# Fitting a nanobody to an Nlp family regulator

How does a binder cover greasy side chains when charged ones stand right beside them? That was the problem posed by our target, an Nlp family transcriptional regulator from Rhodobacterales. Its largely helical site mixed leucine, isoleucine and phenylalanine, which favor burial, with arginine and glutamate, which need water or a polar partner. Every structure and effect I describe came from computation, not measurement.

The target: MSVDLQRHELIKFRLRSGGSSFAQVARTEGVLPSSVTVVSQGYRRSHRIQAAIARALGTTAQELFPERYPAKEDDMQK

The starting nanobody: DVQLVESGGGLVQPGGSLRLSCAASGFTFSSYDMGWFRQAPGKEREFIGAIFVKGGSTFYAVSEKGRFTISRDNSKNTLYLQMNSLRPEDTAVYYCAATKRVLFLESSVDYWGQGTLVTVSS

Backbone model:
Amino acid sequence: MSVDLQRHELIKFRLRSGGSSFAQVARTEGVLPSSVTVVSQGYRRSHRIQAAIARALGTTAQELFPERYPAKEDDMQK
Amino acid sequence: DVQLVESGGGLVQPGGSLRLSCAASGFTFSSYDMGWFRQAPGKEREFIGAIFVKGGSTFYAVSEKGRFTISRDNSKNTLYLQMNSLRPEDTAVYYCAATKRVLFLESSVDYWGQGTLVTVSS
């Protein structure tokens, strides 16, 4: 359940519609474009890259990738 | 108070066409991204496509083969789905959906319609 190519293509579409792209996200973060792509697809997880995609879309990583952020118990501890 | 009411479903022969409508009320239609899902018997509900407020752009599921066209008329608070070259596997209940969230994911839909049945009979 880690790969979601439908969501990946939707993210790509929404970035381009907003004047951005995975390549632009990669440039801003100083990472390879392929790293952004595989994180978006779900082959790899990275909060840094997920948050960068979310910022480019004007939302949060938790909203884009809810299955990658388990219930708030762990995030709210101390 | 919010309603999405689909219509235009029915029985159609393979190769035929149908146009579905979704009449919206109870919210500011023009400020919501709108889309279509369907659920075939015994299967999970699947995304068909969406039309977005910004730029009026459309996005279709990666599995879509170019037979369906989504449009909207904000003056009539109505979303449309034109379905061409229908096949028996298109038999399903078709659902209208609305969201203000960034992505049009099933988990992100704010409002659902009741569905309209399309039967494509060979």
């Amino acid at each position: 359940m880690s790969v979601d190519l439908q969501r990946h293509e939707l993210i790509k579409f929404r970035l381009r519609s907003g004047g951005s792209s995975f390549a632009q996200v990669a440039r801003t973060e100083g990472v390879l474009p392929s790293s952004v792509t595989v994180v978006s697809q779900g082959y790899r997880r990275s909060h840094r890259i997920q948050a960068a995609i979310a910022r480019a879309l004007g939302t949060t990583a938790q909203e884009l990738f809810p299955e990658r952020y388990p219930a708030k118990e762990d995030d709210m501890q101390k | 108070d919010v309603q999405l009411v689909e219509s235009g479903g029915g029985l159609v022969q393979p190769g035929g066409s149908l146009r579905l409508s979704c009449a919206a009320s109870g919210f500011t239609f023009s400020s919501y991204d709108m889309g279509w899902f369907r659920q075939a018997p015994g299967k999970e509900r699947e995304f068909i496509g969406a039309i977005f407020v910004k730029g009026g752009s459309t996005f279709y599921a990666v599995s879509e083969k170019g037979r369906f066209t989504i449009s909207r008329d904000n003056s009539k608070n109505t979303l449309y789905l034109q379905m061409n070259s229908l096949r028996p596997e298109d038999t399903a209940v078709y659902y209208c959906a609305a969201t203000k969230r960034v992505l049009f994911l099933e988990s992100s839909v704010d409002y659902w319609g009741q569905g309209t049945l399309v039967t494509v009979s060979s």

Numbering is sequential along each chain, not by antibody convention. At the start, binder D33 in CDR1 formed a salt bridge with target R14. In CDR2, F52 lay against target F13 and R14, and F59 against E9, L10 and F13. In CDR3, V102 and L103 met a hydrophobic patch including target L10, I11, L57 and L64, while framework F47 and V62 touched target Q6. Each round changed the best nanobody so far, which I call the reference.

## 1. V109I

Our model estimated that V109I left binding about the same. Neither side chain at this CDR3 position made steady contact with the target, so the extra carbon probably had nothing to cover. The reference stood.

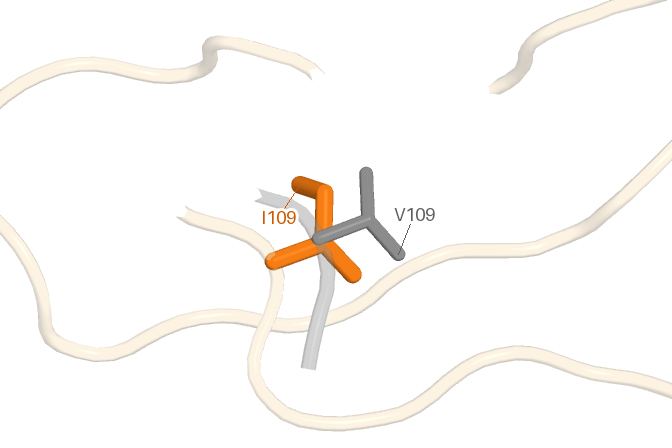
V109I is shown with the old side chain gray and the new one orange, and no target residue, otherwise blue, near enough to draw. In every panel, a dashed line is a polar contact in that particular model; the text goes by what most predictions agree on, which may be fewer bonds.

## 2. R101P/L105I

Against the reference, R101P/L105I was predicted to bind far worse and was discarded. In CDR3, R101 had grazed target E63 and L105 had rested on target R7, but the variant could not be placed reliably. Proline may have distorted the loop, although this pair could not isolate the cause.

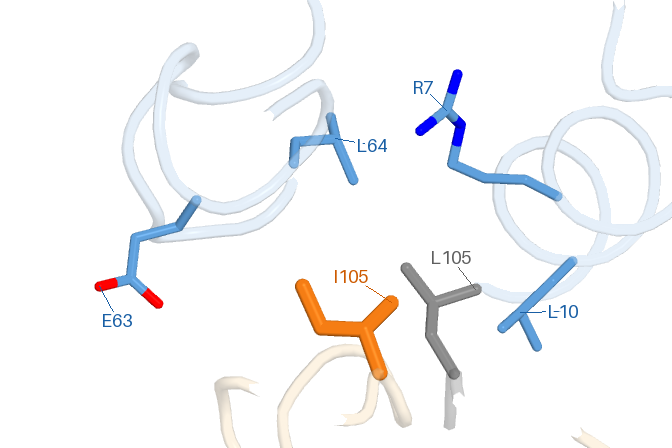
L105I is shown with target R7, L10, E63 and L64.

## 3. F59V

For F59V, predicted binding deteriorated sharply, so phenylalanine stayed. Its ring had spanned E9, L10 and F13 on a target helix, and with valine no trustworthy complex emerged. I infer that a short, branched side chain could not cover that surface.

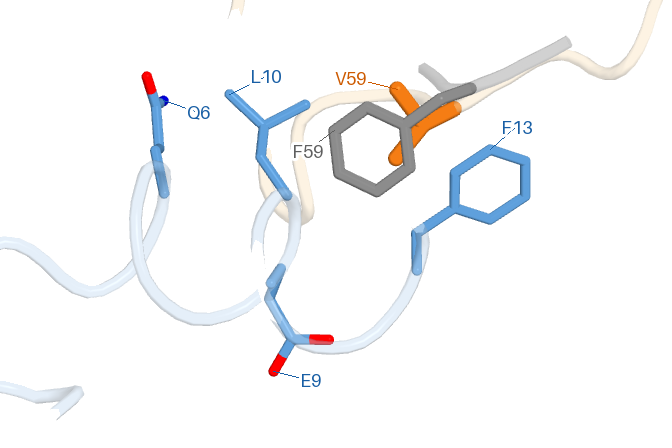
F59V is shown with target Q6, E9, L10 and F13.

## 4. G55D/R101K

The G55D/R101K variant was expected to bind better and became the reference. In CDR2, D55 brushed target S17, where glycine had lacked a steady partner. K101 settled against target E63, which arginine had only grazed, and binder V102 gained a backbone hydrogen bond to E63. Lysine may have fitted that acidic edge better, but the two changes shared the credit.

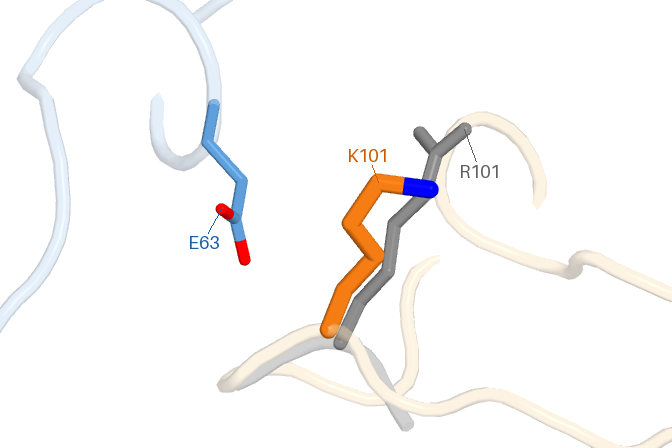
R101K is shown with target E63.

## 5. V102I/F104Y

Our model estimated that V102I/F104Y diminished binding, and neither change was kept. Where binder F104 had skimmed target L10, tyrosine hydrogen-bonded to D4 and lay against Q6, R7 and L10. However, binder I102 retained only target T59, losing L57 and the backbone hydrogen bonds to R14 and E63. Binder K101 also lost target E63, and L103 lost target L10 and I11. The new contacts apparently did not repay those surrendered along CDR3.

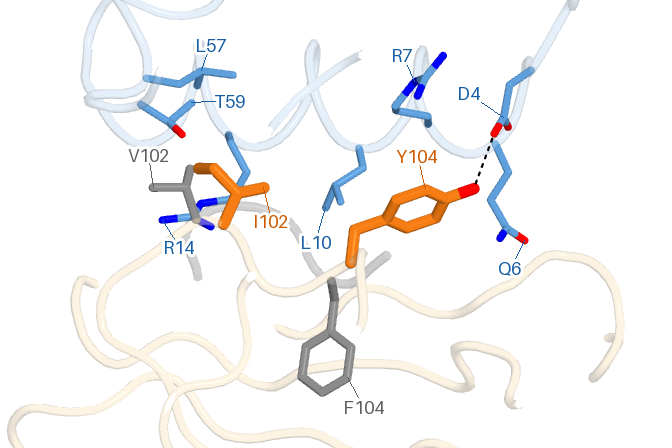
V102I/F104Y is shown with target D4, Q6, R7, L10, R14, L57 and T59.

## 6. S57P/F59I

Compared with the reference, S57P/F59I came out far worse in predicted binding and was set aside. In CDR2, S57 had lightly touched target F13, which F59 also covered. The variant had no dependable placement. Losing the ring again was a plausible cause, though proline could also have strained the backbone.

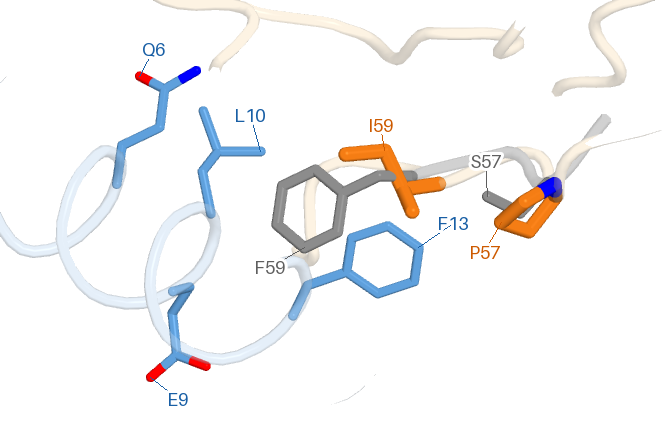
S57P/F59I is shown with target Q6, E9, L10 and F13.

## 7. F52L/S57W

With F52L/S57W, modelled binding deteriorated greatly, and the reference held. Binder F52 had offered target F13 and R14 a flat face, suited to both an aromatic ring and an arginine. Leucine lacked that face, and tryptophan may have crowded the spot where serine had just reached F13. Without a reliable complex, the two explanations remained open.

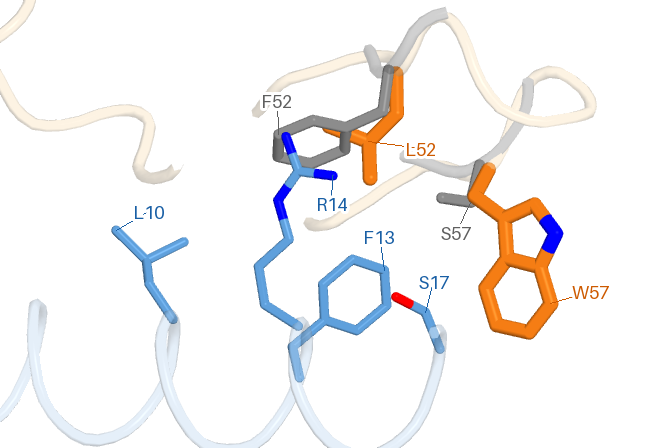
F52L/S57W is shown with target L10, F13, R14 and S17.

## 8. L103I/L105I

The L103I/L105I variant brought no clear gain or loss in predicted binding and was not adopted. Binder I103 preserved leucine's contacts with target L10, I11, R14 and L64. I105 kept target R7 and added P66, while binder V102 lost its backbone hydrogen bond to E63. The patch seemed to accept a reshaped hydrocarbon of equal size. This tolerance also made proline the likelier culprit in round 2.

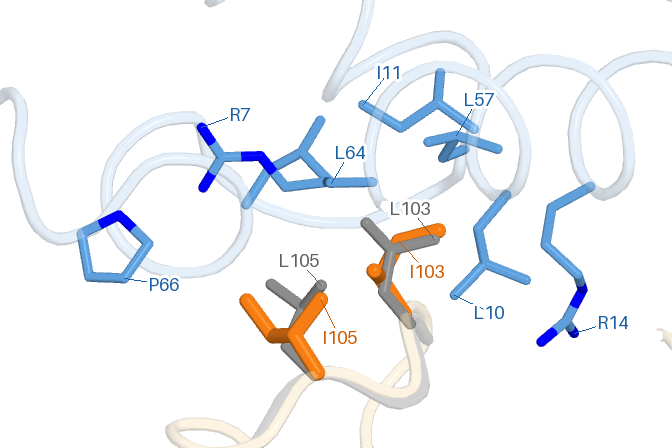
L103I/L105I is shown with target R7, L10, I11, R14, L57, L64 and P66.

## 9. L105V/S107R

Our model estimated that L105V/S107R boosted binding, and both CDR3 changes were carried forward. S107 had scarcely reached target P66. Arginine rested on it and hydrogen-bonded to the backbone of target E63 and L64, despite approaching the like charge of target R7. The smaller V105 left R7 and just brushed L10. Binder K101 and V102 lost their contacts with E63, and L103 lost R14. The new backbone bonds may have outweighed these costs, though neither change was tested alone.

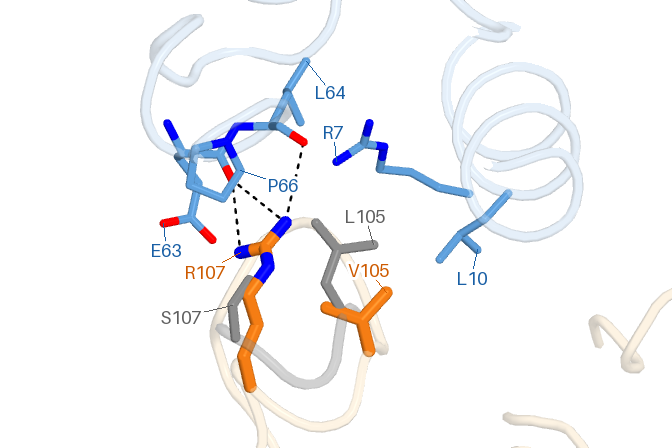
L105V/S107R is shown with target R7, L10, E63, L64 and P66.

## 10. V102F/S108W

Against the new reference, V102F/S108W was computed to bind far worse and was rejected. Binder V102 had sat against target L57 and T59 with a backbone hydrogen bond to R14, and S108 had hydrogen-bonded to target E63. No credible arrangement emerged afterward, perhaps because two large rings overfilled this side of CDR3.

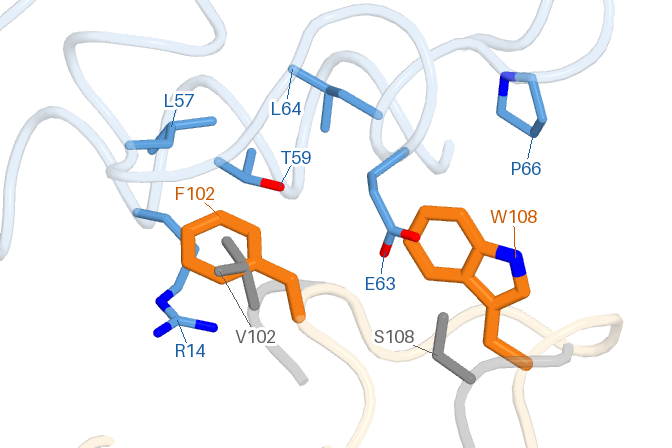
V102F/S108W is shown with target R14, L57, T59, E63, L64 and P66.

## 11. V102F

For V102F alone, predicted binding deteriorated steeply, so valine remained. Phenylalanine kept valine's contacts, added packing against target R14 and L64, and gained a backbone hydrogen bond to E63. Binder F47 and F52 also picked up target Q6 and L10, respectively. But the salt bridge from binder D33 to R14 disappeared, as did the packing of V62 on target Q6 and L103 on target I11. The ring seemingly bought local contact by disturbing more valuable interactions.

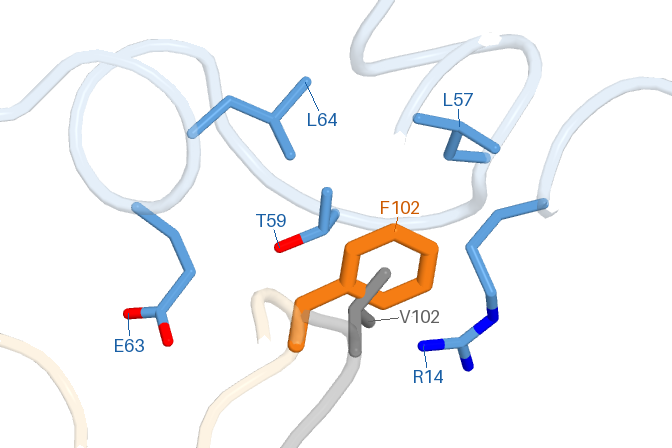
V102F is shown with target R14, L57, T59, E63 and L64.

## 12. R107K

The R107K variant was dropped, being expected to bind far worse. Lysine kept the charge but made no steady target contact, giving up P66 and the backbone of E63 and L64. Binder V62 also stopped packing against target Q6 and E9. Positive charge alone therefore seemed insufficient, and arginine's flat group of hydrogen-bond donors probably mattered more.

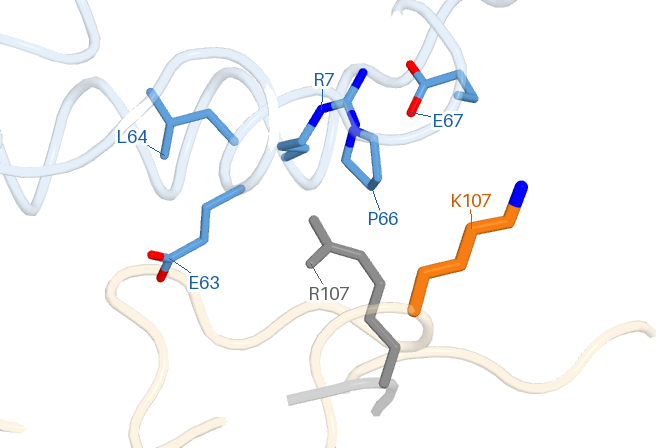
R107K is shown with target R7, E63, L64, P66 and E67.

## 13. R107Y

Our model estimated that R107Y strengthened binding, making it the reference. Tyrosine kept target P66 and the hydrogen bond to the L64 backbone, gave up the one to E63, and hydrogen-bonded to target R7. A neutral ring with a hydroxyl had apparently turned a repelling neighbor into a partner. Elsewhere, binder K101 regained target E63, and F47 replaced V62 in packing against target Q6.

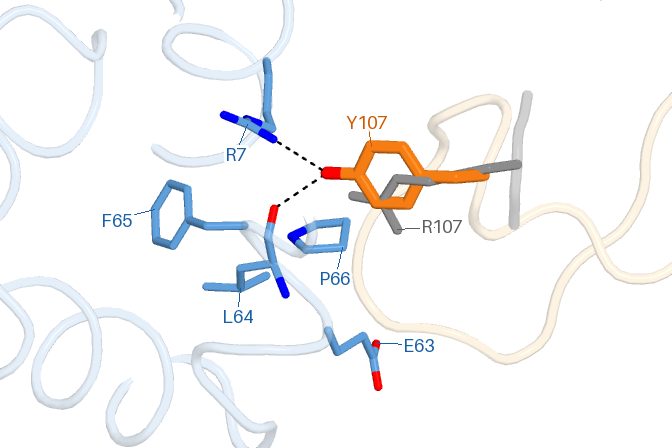
R107Y is shown with target R7, E63, L64, F65 and P66.

## 14. F104M

Set against that reference, F104M was predicted to bind better and was retained. Both side chains at this CDR3 position only skimmed target L10, and binder V62 lost its backbone hydrogen bond to target Q6 and its contact with E9. The contacts did not explain the gain.

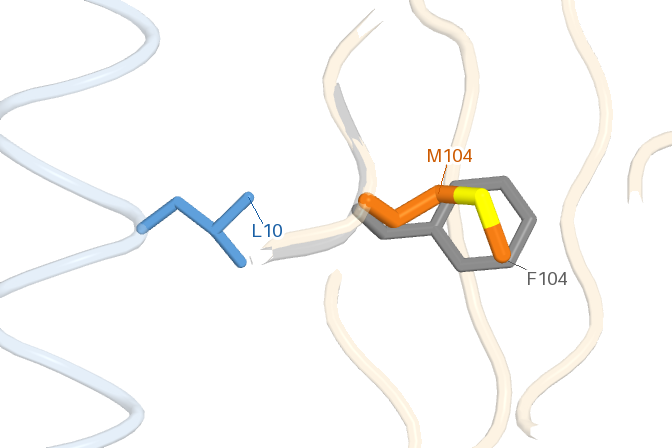
F104M is shown with target L10.

## 15. F59V/L103D

With F59V/L103D, computed binding fell far below the reference, which stayed in place. The variant could not be positioned with confidence. Binder L103 had nestled among target R7, L10, I11 and L64, where burying a carboxylate would probably be costly. However, F59V alone had already been very damaging, so aspartate's share was unknown.

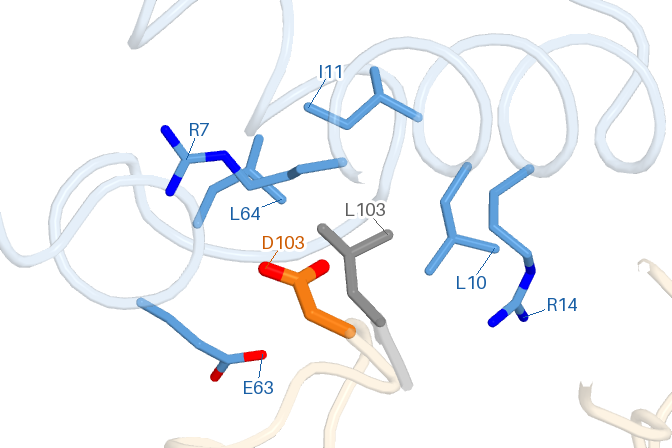
L103D, laid onto the earlier design's pose, is shown with target R7, L10, I11, R14, E63 and L64.

## 16. S57I/L103W

The S57I/L103W variant was expected to bind far worse and was dropped. It yielded no reliable complex. Tryptophan may have been too large for the patch around target L10, I11 and L64, which had accepted leucine and isoleucine. Replacing the binder's small S57 beside target F13 could also have contributed.

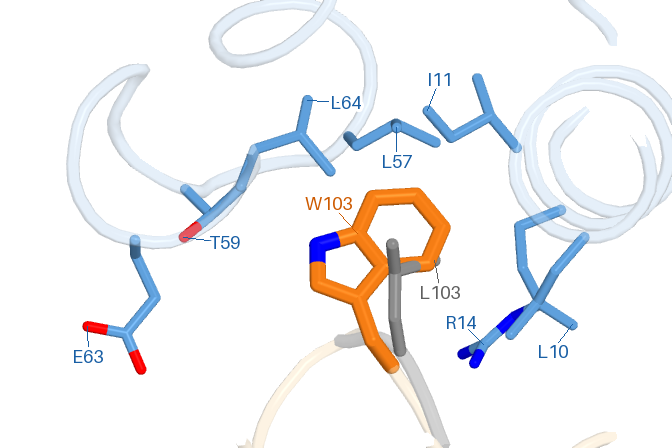
L103W is shown with target L10, I11, R14, L57, T59, E63 and L64.

## The resulting design

The best design came from round 14 and carried G55D/R101K/F104M/L105V/S107Y. It was predicted to bind far better than the start, with a confidently modelled interface.

Its sequence: DVQLVESGGGLVQPGGSLRLSCAASGFTFSSYDMGWFRQAPGKEREFIGAIFVKDGSTFYAVSEKGRFTISRDNSKNTLYLQMNSLRPEDTAVYYCAATKKVLMVEYSVDYWGQGTLVTVSS

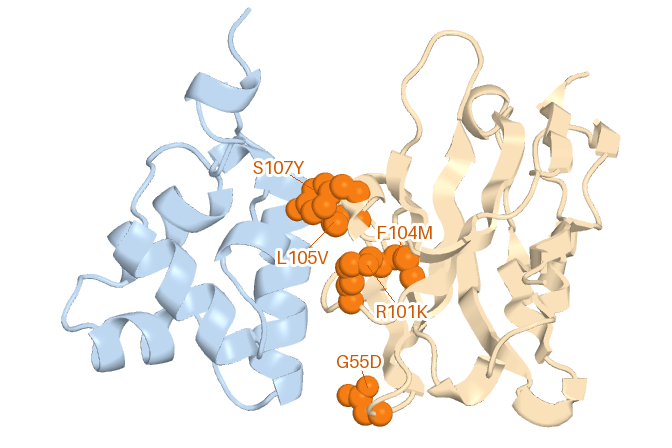
The whole final complex is shown with the target pale blue, the binder pale orange and the side chains that differ from the start as orange spheres.

## What this target wanted

The predictions favored aromatic rings at binder positions 52 and 59 around target F13, with the firmest evidence for F59. They also favored designs that kept the acidic D33 paired with target R14, although D33 itself was never varied.

In CDR3, they favored a compact valine at 102 and a medium hydrocarbon, leucine or isoleucine, at 103. At 107, tyrosine did best, covering target P66 while hydrogen-bonding to R7 and the L64 backbone. Binder D55, K101 and V105 were supported only as members of pairs, and M104 helped for no visible reason.

The predictions argued against shrinking 59, enlarging 102 and placing lysine at 107. Less certainly, because those changes came in pairs, they disfavored proline at 57 or 101, bulk at 57, and charge or a large ring at 103. Above all, they favored adding contacts at the edge while keeping the hydrophobic center and its neighboring salt bridge in place.